# Design review: a nanobody against an Oppiella nova short-chain dehydrogenase

The target was a short-chain dehydrogenase from Oppiella nova.

Target sequence: MYSMSKTALDMFTKCVALELGPKGIRANVVNPGPVKTEFIEIYRNVTKAKSDELYEEGAKRCPIGRVGEPLDVSKAVLYLTSDDASFVTGSNFVVDGGAQYV

Starting nanobody, numbered sequentially rather than by an antibody scheme: QVQLVESGGGLVQAGGTLKLSCAASGSDDHPAEMAWYRQAPGKQRELVASIIFDILLLYADSVKGRFTISKDNAENTLYLRMNSLKPEDTAVYYCKAVYLEDDEFVHYWGQGTQVTVSS

Backbone model:
Amino acid sequence: MYSMSKTALDMFTKCVALELGPKGIRANVVNPGPVKTEFIEIYRNVTKAKSDELYEEGAKRCPIGRVGEPLDVSKAVLYLTSDDASFVTGSNFVVDGGAQYV
Amino acid sequence: QVQLVESGGGLVQAGGTLKLSCAASGSDDHPAEMAWYRQAPGKQRELVASIIFDILLLYADSVKGRFTISKDNAENTLYLRMNSLKPEDTAVYYCKAVYLEDDEFVHYWGQGTQVTVSS
């Protein structure tokens, strides 16, 4: 059974963009990468010090040299919702510092 | 439906090396975590190593420095290179993948591959 996932959301967004584009309505999805949070401390029951170490080492693996912050994602959302993105619709806008390619 | 298939297990002498593979299929989504677990006879399944969000590498203390987890996102394949194997590493090794589906984390497990390390 297919559940609503990132892939399904991506395809839905493209369908909406095609249907509503003639009406001047744009549809895009933001696909964020790793952001430093307390999630890993809870999920894997590790100390904050261990979590900091994992993120520090993880940042070295990121092509851009750091993990993301909520502001990195917010800036992308701001752009995609603005008139500056008037020619952008149906996109899967990846904000991950290159993490998925390592 | 996500399917995970492990391979590369076998019998090896202490001090030896093995490389396990786990091929993932059945989804175009990107997993939030891929991990190796193991279960020795009569023991609980335990985490061996994990890759979280592609960049966070976590190892059990008992394998740190000897095992290396990696993955190939283009081939959807997770690896575990096991060096300096000890009899205590004898177990069934399981691949796990975690996906975000409908705002919930969904866990998928492979069938396991046996690793036996002789003295």

Every structure and binding outcome here came from prediction, not from measurement.

## 1. D54G

The binder's Asp54, in CDR2, only grazed target Ala99, Gln100 and Val102. Replacing it with glycine was predicted to be harmless, and the starting design remained the parent. Gly54 held no lasting contact, and binder Asp102 lost target Ser3. The aspartate probably contributed little.

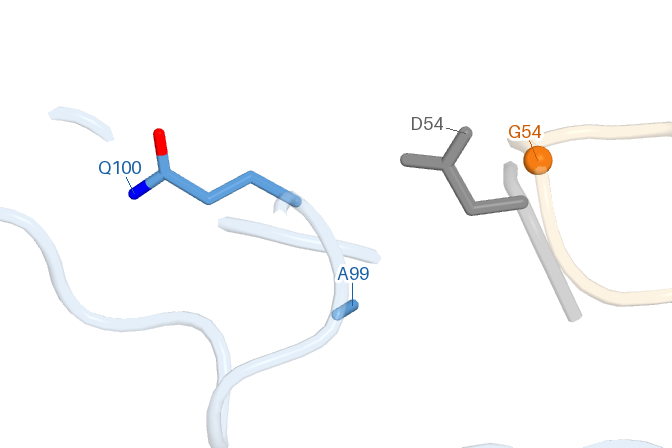
D54G near target Ala99 and Gln100, with the old side chain gray, the new residue orange and target residues blue. In every panel, a dashed line is a polar contact in that particular model; the text follows the consensus of the predictions, so the two can differ.

## 2. I52Y and L56F

Binder Ile52 and Leu56 both rested against target Ile40, and Leu56 also met target Tyr55. Making both aromatic was predicted to destabilize the complex severely, and the variant was dropped. It could not be placed reliably on the target. The rings may have crowded a snug hydrophobic patch, although either mutation could have been responsible.

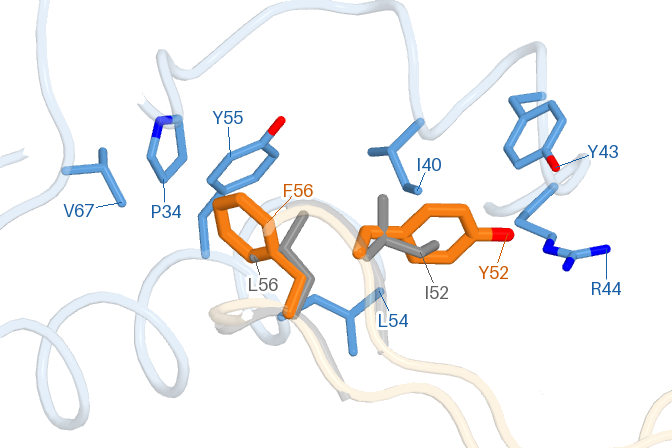
I52Y and L56F overlaid on the parent's pose, near target Ile40 and Tyr55.

## 3. D29A and F53L

Binder Asp29, in CDR1, touched target Ser5 and hydrogen-bonded to Thr7, while binder Phe53 lay against target Pro34 and Phe39. The pair was predicted to be harmless, leaving the parent in place. Ala29 made no persistent contact, but Leu53 kept both hydrophobic partners. Asp29's hydrogen bonds appeared dispensable in this setting.

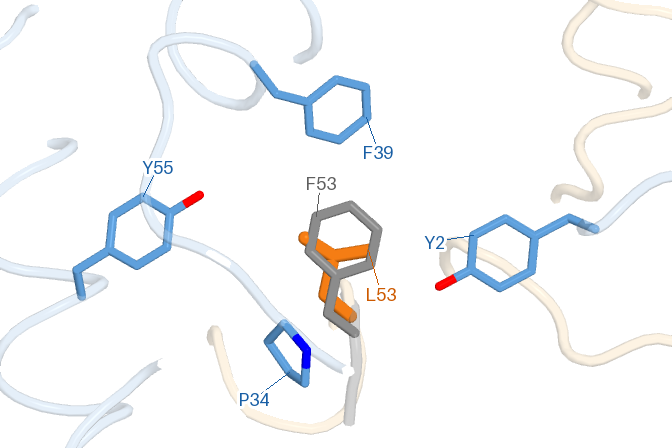
F53L beside target Pro34 and Phe39.

## 4. F53L, I55M and L56N

In CDR2, Phe53 contacted target Pro34 and Phe39, Ile55 met target Pro34, Gly58 and Ala99, and Leu56 covered target Ile40 and Tyr55. Changing all three was predicted to be very harmful, so the parent stayed. No dependable binding mode emerged. Since Leu53 had been tolerated, suspicion fell on the longer methionine or on putting polar asparagine against a hydrophobic surface.

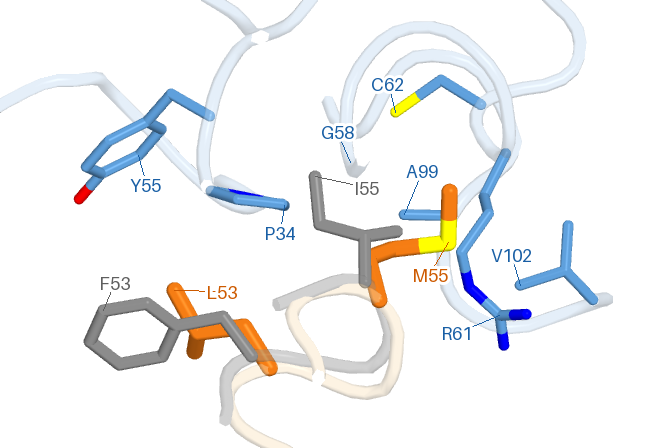
I55M and F53L overlaid on the parent's pose, near target Pro34, Gly58 and Ala99.

## 5. D54Y and F105R

Binder Asp54 skimmed target Ala99, Gln100 and Val102, and Phe105 in CDR3 leaned on target Phe39. These mutations were predicted to stabilize the complex, and the variant became the parent. Tyr54 settled against target Ala99 and Gln100, Arg105 met target Tyr43, and binder Lys96 no longer sat near the like-charged target Arg44. Fuller packing or reduced repulsion could have explained the gain, but neither mutation was tried alone.

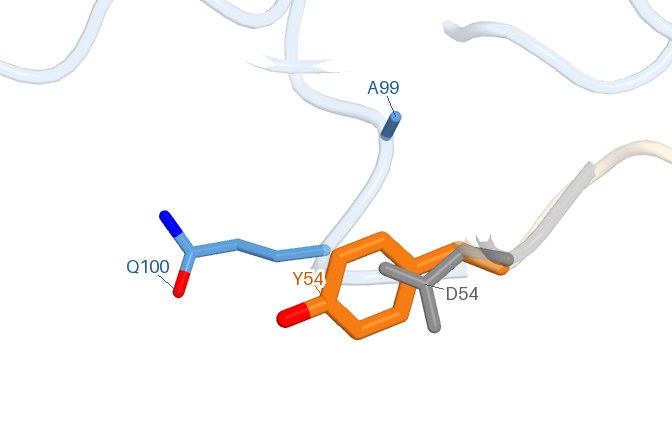
D54Y beside target Ala99 and Gln100.

## 6. D29E and E33Q

In this parent, binder Asp29 hydrogen-bonded to target Ser5, Lys6 and Thr7. Binder Glu33 hydrogen-bonded to target Tyr43 and formed a salt bridge with Arg44. The variant was predicted to destabilize the complex greatly and was discarded, its placement uncertain. Because position 29 had accepted alanine, losing Glu33's charge seemed the likelier cause, though the longer Glu29 might also have fitted poorly.

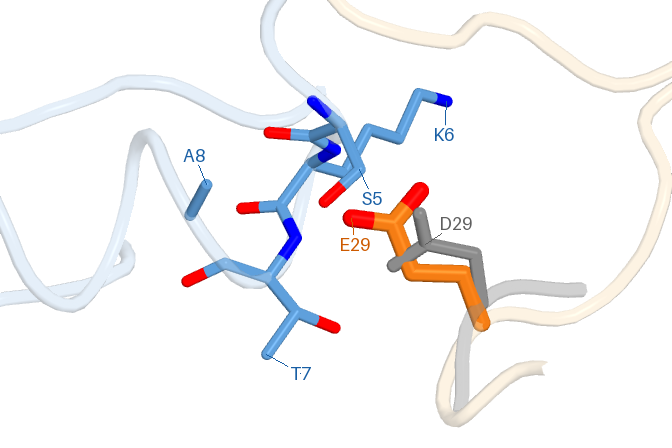
D29E overlaid on the parent's pose, near target Ser5, Lys6 and Thr7.

## 7. D29L and Y54D

Binder Asp29 bonded to the target's Ser5–Thr7 stretch, and binder Tyr54 covered target Ala99 and Gln100. This combination was predicted to be harmful and was not kept. Leu29 touched only target Met4, and the restored Asp54 made faint contacts. Binder Phe53, Ile55 and Asp102 lost target Pro34, Arg61 and Ser3, respectively, suggesting that the interface had loosened broadly.

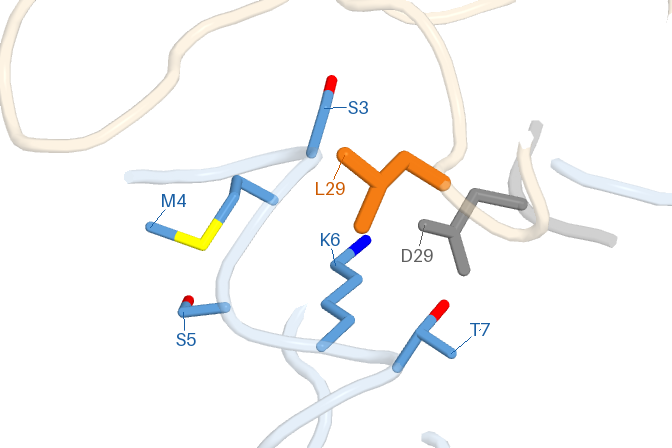
D29L beside target residues Ser3 through Thr7.

## 8. H30L and E101N

Binder His30 had no consistent partner, while Glu101 in CDR3 hydrogen-bonded to target Ser3. Together the mutations were predicted to be helpful, and both were carried forward. Leu30 merely brushed target Gln100, whereas Asn101 lay along target Ser3, Met4 and Ser5. Binder Glu104 took up a hydrogen bond to that same Ser3. A closer CDR3 fit was a plausible reason, although Leu30 may have contributed.

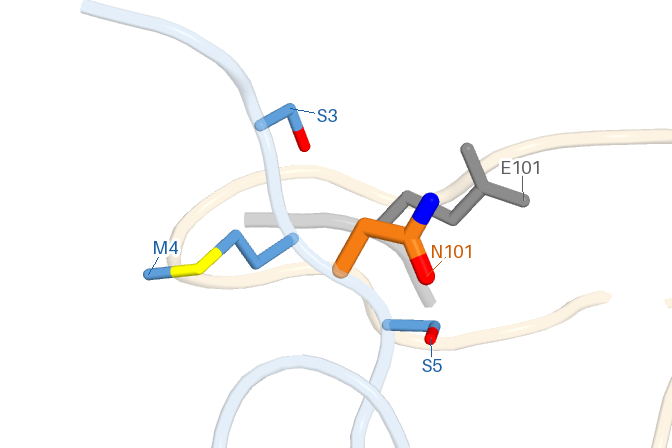
E101N beside target Ser3, Met4 and Ser5.

## 9. F53L and Y54V

Binder Phe53 sat against target Pro34 and Phe39, and its neighbor Tyr54 against target Ala99 and Gln100. Removing both rings was predicted to be highly harmful, and the parent was retained. The variant had no trustworthy placement, so contacts could not explain the result. Leu53 had been tolerated, as had glycine at 54, pointing tentatively to valine's branched shape or to the combination.

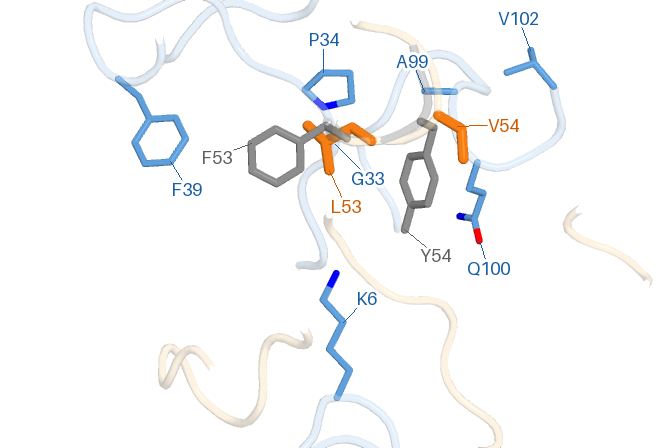
F53L and Y54V overlaid on the parent's pose, near target Pro34, Phe39, Ala99 and Gln100.

## 10. Y54N and I55V

Binder Tyr54 touched target Ala99 and Gln100, while binder Ile55 nestled among target Pro34, Gly58, Arg61 and Ala99. The mutations were predicted to leave stability about unchanged and were not adopted. Asn54 hydrogen-bonded to the target backbone at Ala99 and Val102, Val55 added target Cys62, and binder Asp61 formed a salt bridge with target Lys50. Losses apparently offset these gains, including CDR2's packing against target Phe39 and some against Ile40.

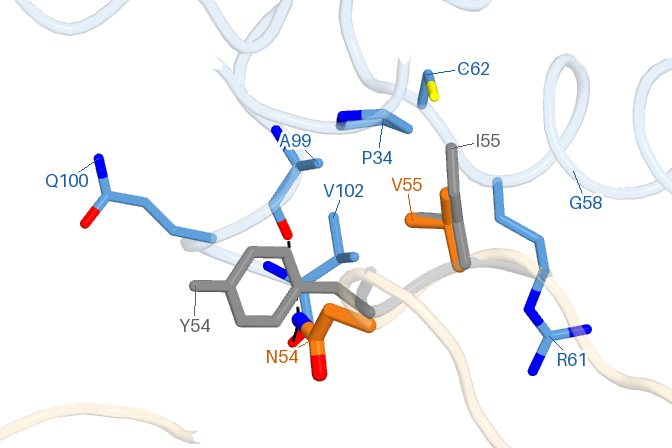
Y54N and I55V near target Pro34, Cys62, Ala99 and Val102.

## 11. E33F

Binder Glu33 engaged target Tyr43 and paired with the positive charge of Arg44. Phenylalanine there was predicted to destabilize the complex sharply and was rejected. No reliable bound arrangement was found. Like the earlier glutamine, phenylalanine could not form the salt bridge, supporting the inference that this site favored an acid.

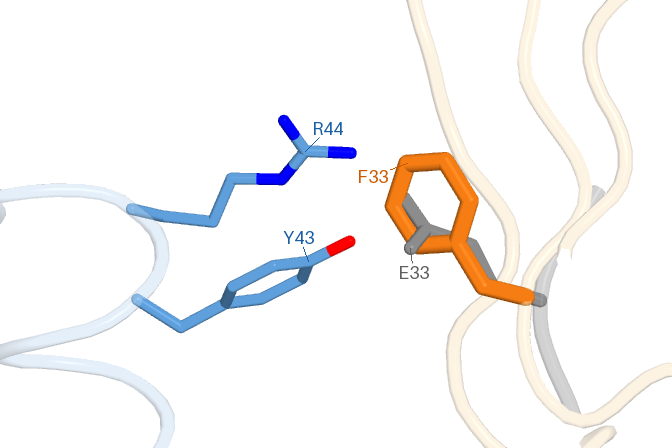
E33F overlaid on the parent's pose, near target Tyr43 and Arg44.

## 12. D102I

Binder Asp102 touched target Ser3 and Met4 and hydrogen-bonded to the Met4 backbone. Isoleucine was predicted to stabilize the complex, giving a new parent. Ile102 preserved the backbone-to-backbone bond and rested against target Met4 and Leu9, while binder Asn101 gained a hydrogen bond to target Ser3. A hydrophobic side chain probably suited methionine and leucine better than a carboxylate had.

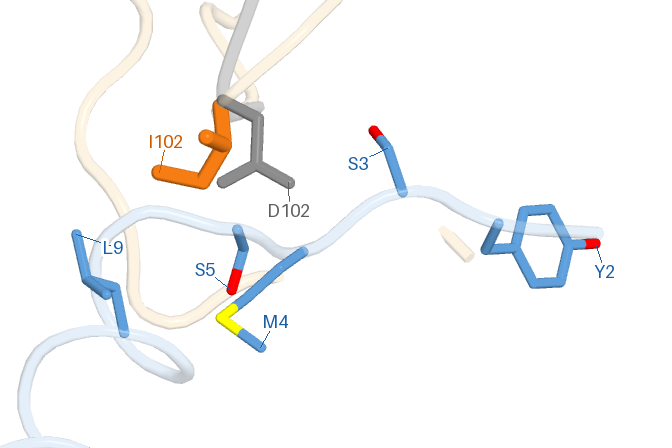
D102I near target Ser3, Met4 and Leu9.

## 13. S50Q

Binder Ser50 made only glancing contact with target Arg44. Glutamine was predicted to be very harmful, and serine stayed. Gln50 found no stable partner, binder Tyr37 and Leu47 lost target Arg44, and binder Leu56 lost target Ile40. The longer side chain likely disrupted its neighbors, so serine's value may have been its small size.

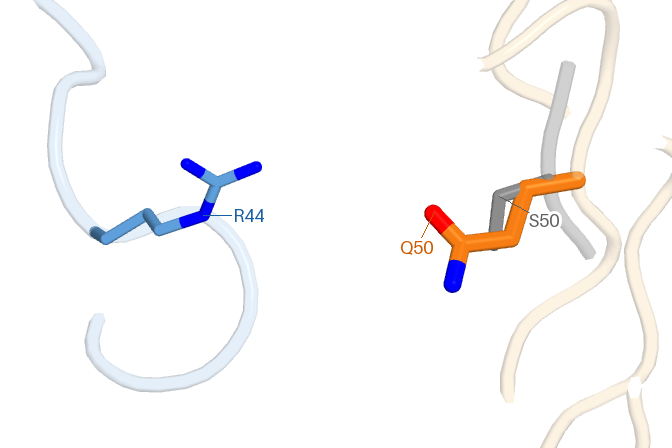
S50Q beside target Arg44.

## 14. L57Q, V98A and R105L

Binder Leu57 lay against target Arg61. Binder Val98 grazed target Tyr43, which binder Arg105 both touched and hydrogen-bonded to. The three mutations were predicted to be helpful and passed into the parent. Gln57 kept the Arg61 contact and added a hydrogen bond, while Ala98 remained marginal. Binder Leu105 and His107 lay against target Tyr43, and binder Lys96 hydrogen-bonded to it despite again approaching target Arg44. Either region might have supplied the gain.

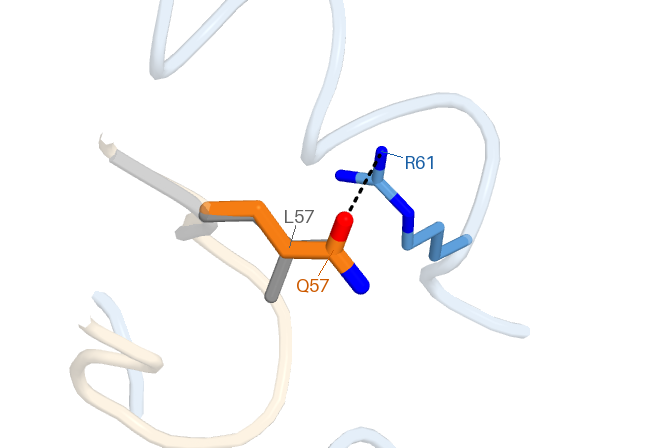
L57Q beside target Arg61.

## 15. D29L and D103G

Binder Asp29 hydrogen-bonded to target Lys6 and Thr7, and binder Asp103 scarcely reached target Ser3. The variant was predicted to destabilize the complex and was set aside. Leu29 kept both neighbors without the hydrogen bonds, and Gly103 had no regular partner. Binder Asp28 lost target Thr7, and binder Asn101 lost packing against target Ser3. Given alanine's earlier tolerance, leucine's bulk may have mattered more than the missing bonds, or glycine may have loosened CDR3.

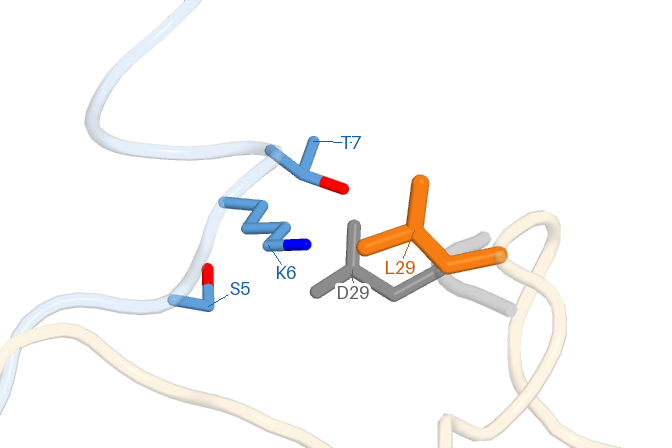
D29L beside target Ser5, Lys6 and Thr7.

## 16. L30N

Binder Leu30 lightly brushed target Gln100. Asparagine was predicted to be harmless, and the parent stood. Asn30 made the same faint contact, suggesting that this peripheral position cared little about polarity.

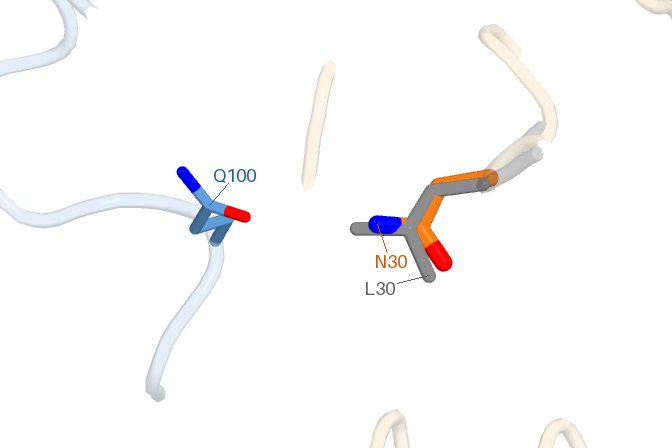
L30N beside target Gln100.

## The resulting design

Variant 14 was the best overall, carrying H30L, D54Y, L57Q, V98A, E101N, D102I and F105L. It was predicted to form a far more stable complex than the starting nanobody, with a confidently modelled interface.

Final sequence: QVQLVESGGGLVQAGGTLKLSCAASGSDDLPAEMAWYRQAPGKQRELVASIIFYILQLYADSVKGRFTISKDNAENTLYLRMNSLKPEDTAVYYCKAAYLNIDELVHYWGQGTQVTVSS

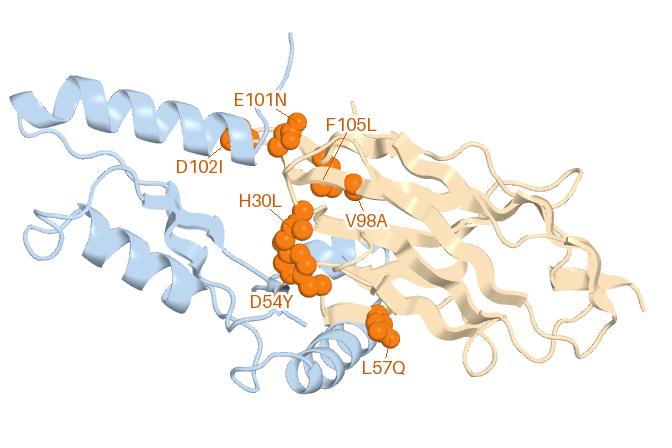
The whole final complex, with the target pale blue, the binder pale orange and side chains that differ from the start as orange spheres.

## What this target wants from a binder

The predictions favored an acid at binder position 33, facing target Tyr43 and Arg44, with a small residue at 50. They also favored hydrophobic CDR2 residues at 52, 53, 55 and 56, covering target Pro34, Phe39, Ile40 and Tyr55. The only gain traced to a single mutation came from hydrophobic Ile102 against target Met4 and Leu9.

Binder Tyr54, Gln57, Asn101 and Leu105 added packing or hydrogen bonds, but each arrived with other mutations. Position 30 accepted either leucine or asparagine.

The predictions argued most directly against phenylalanine at binder position 33 and glutamine at 50. Combined mutations also counseled against neutralizing Glu33, placing leucine at 29, putting rings at both 52 and 56, and pairing Leu53 with either Val54 or Met55 plus Asn56.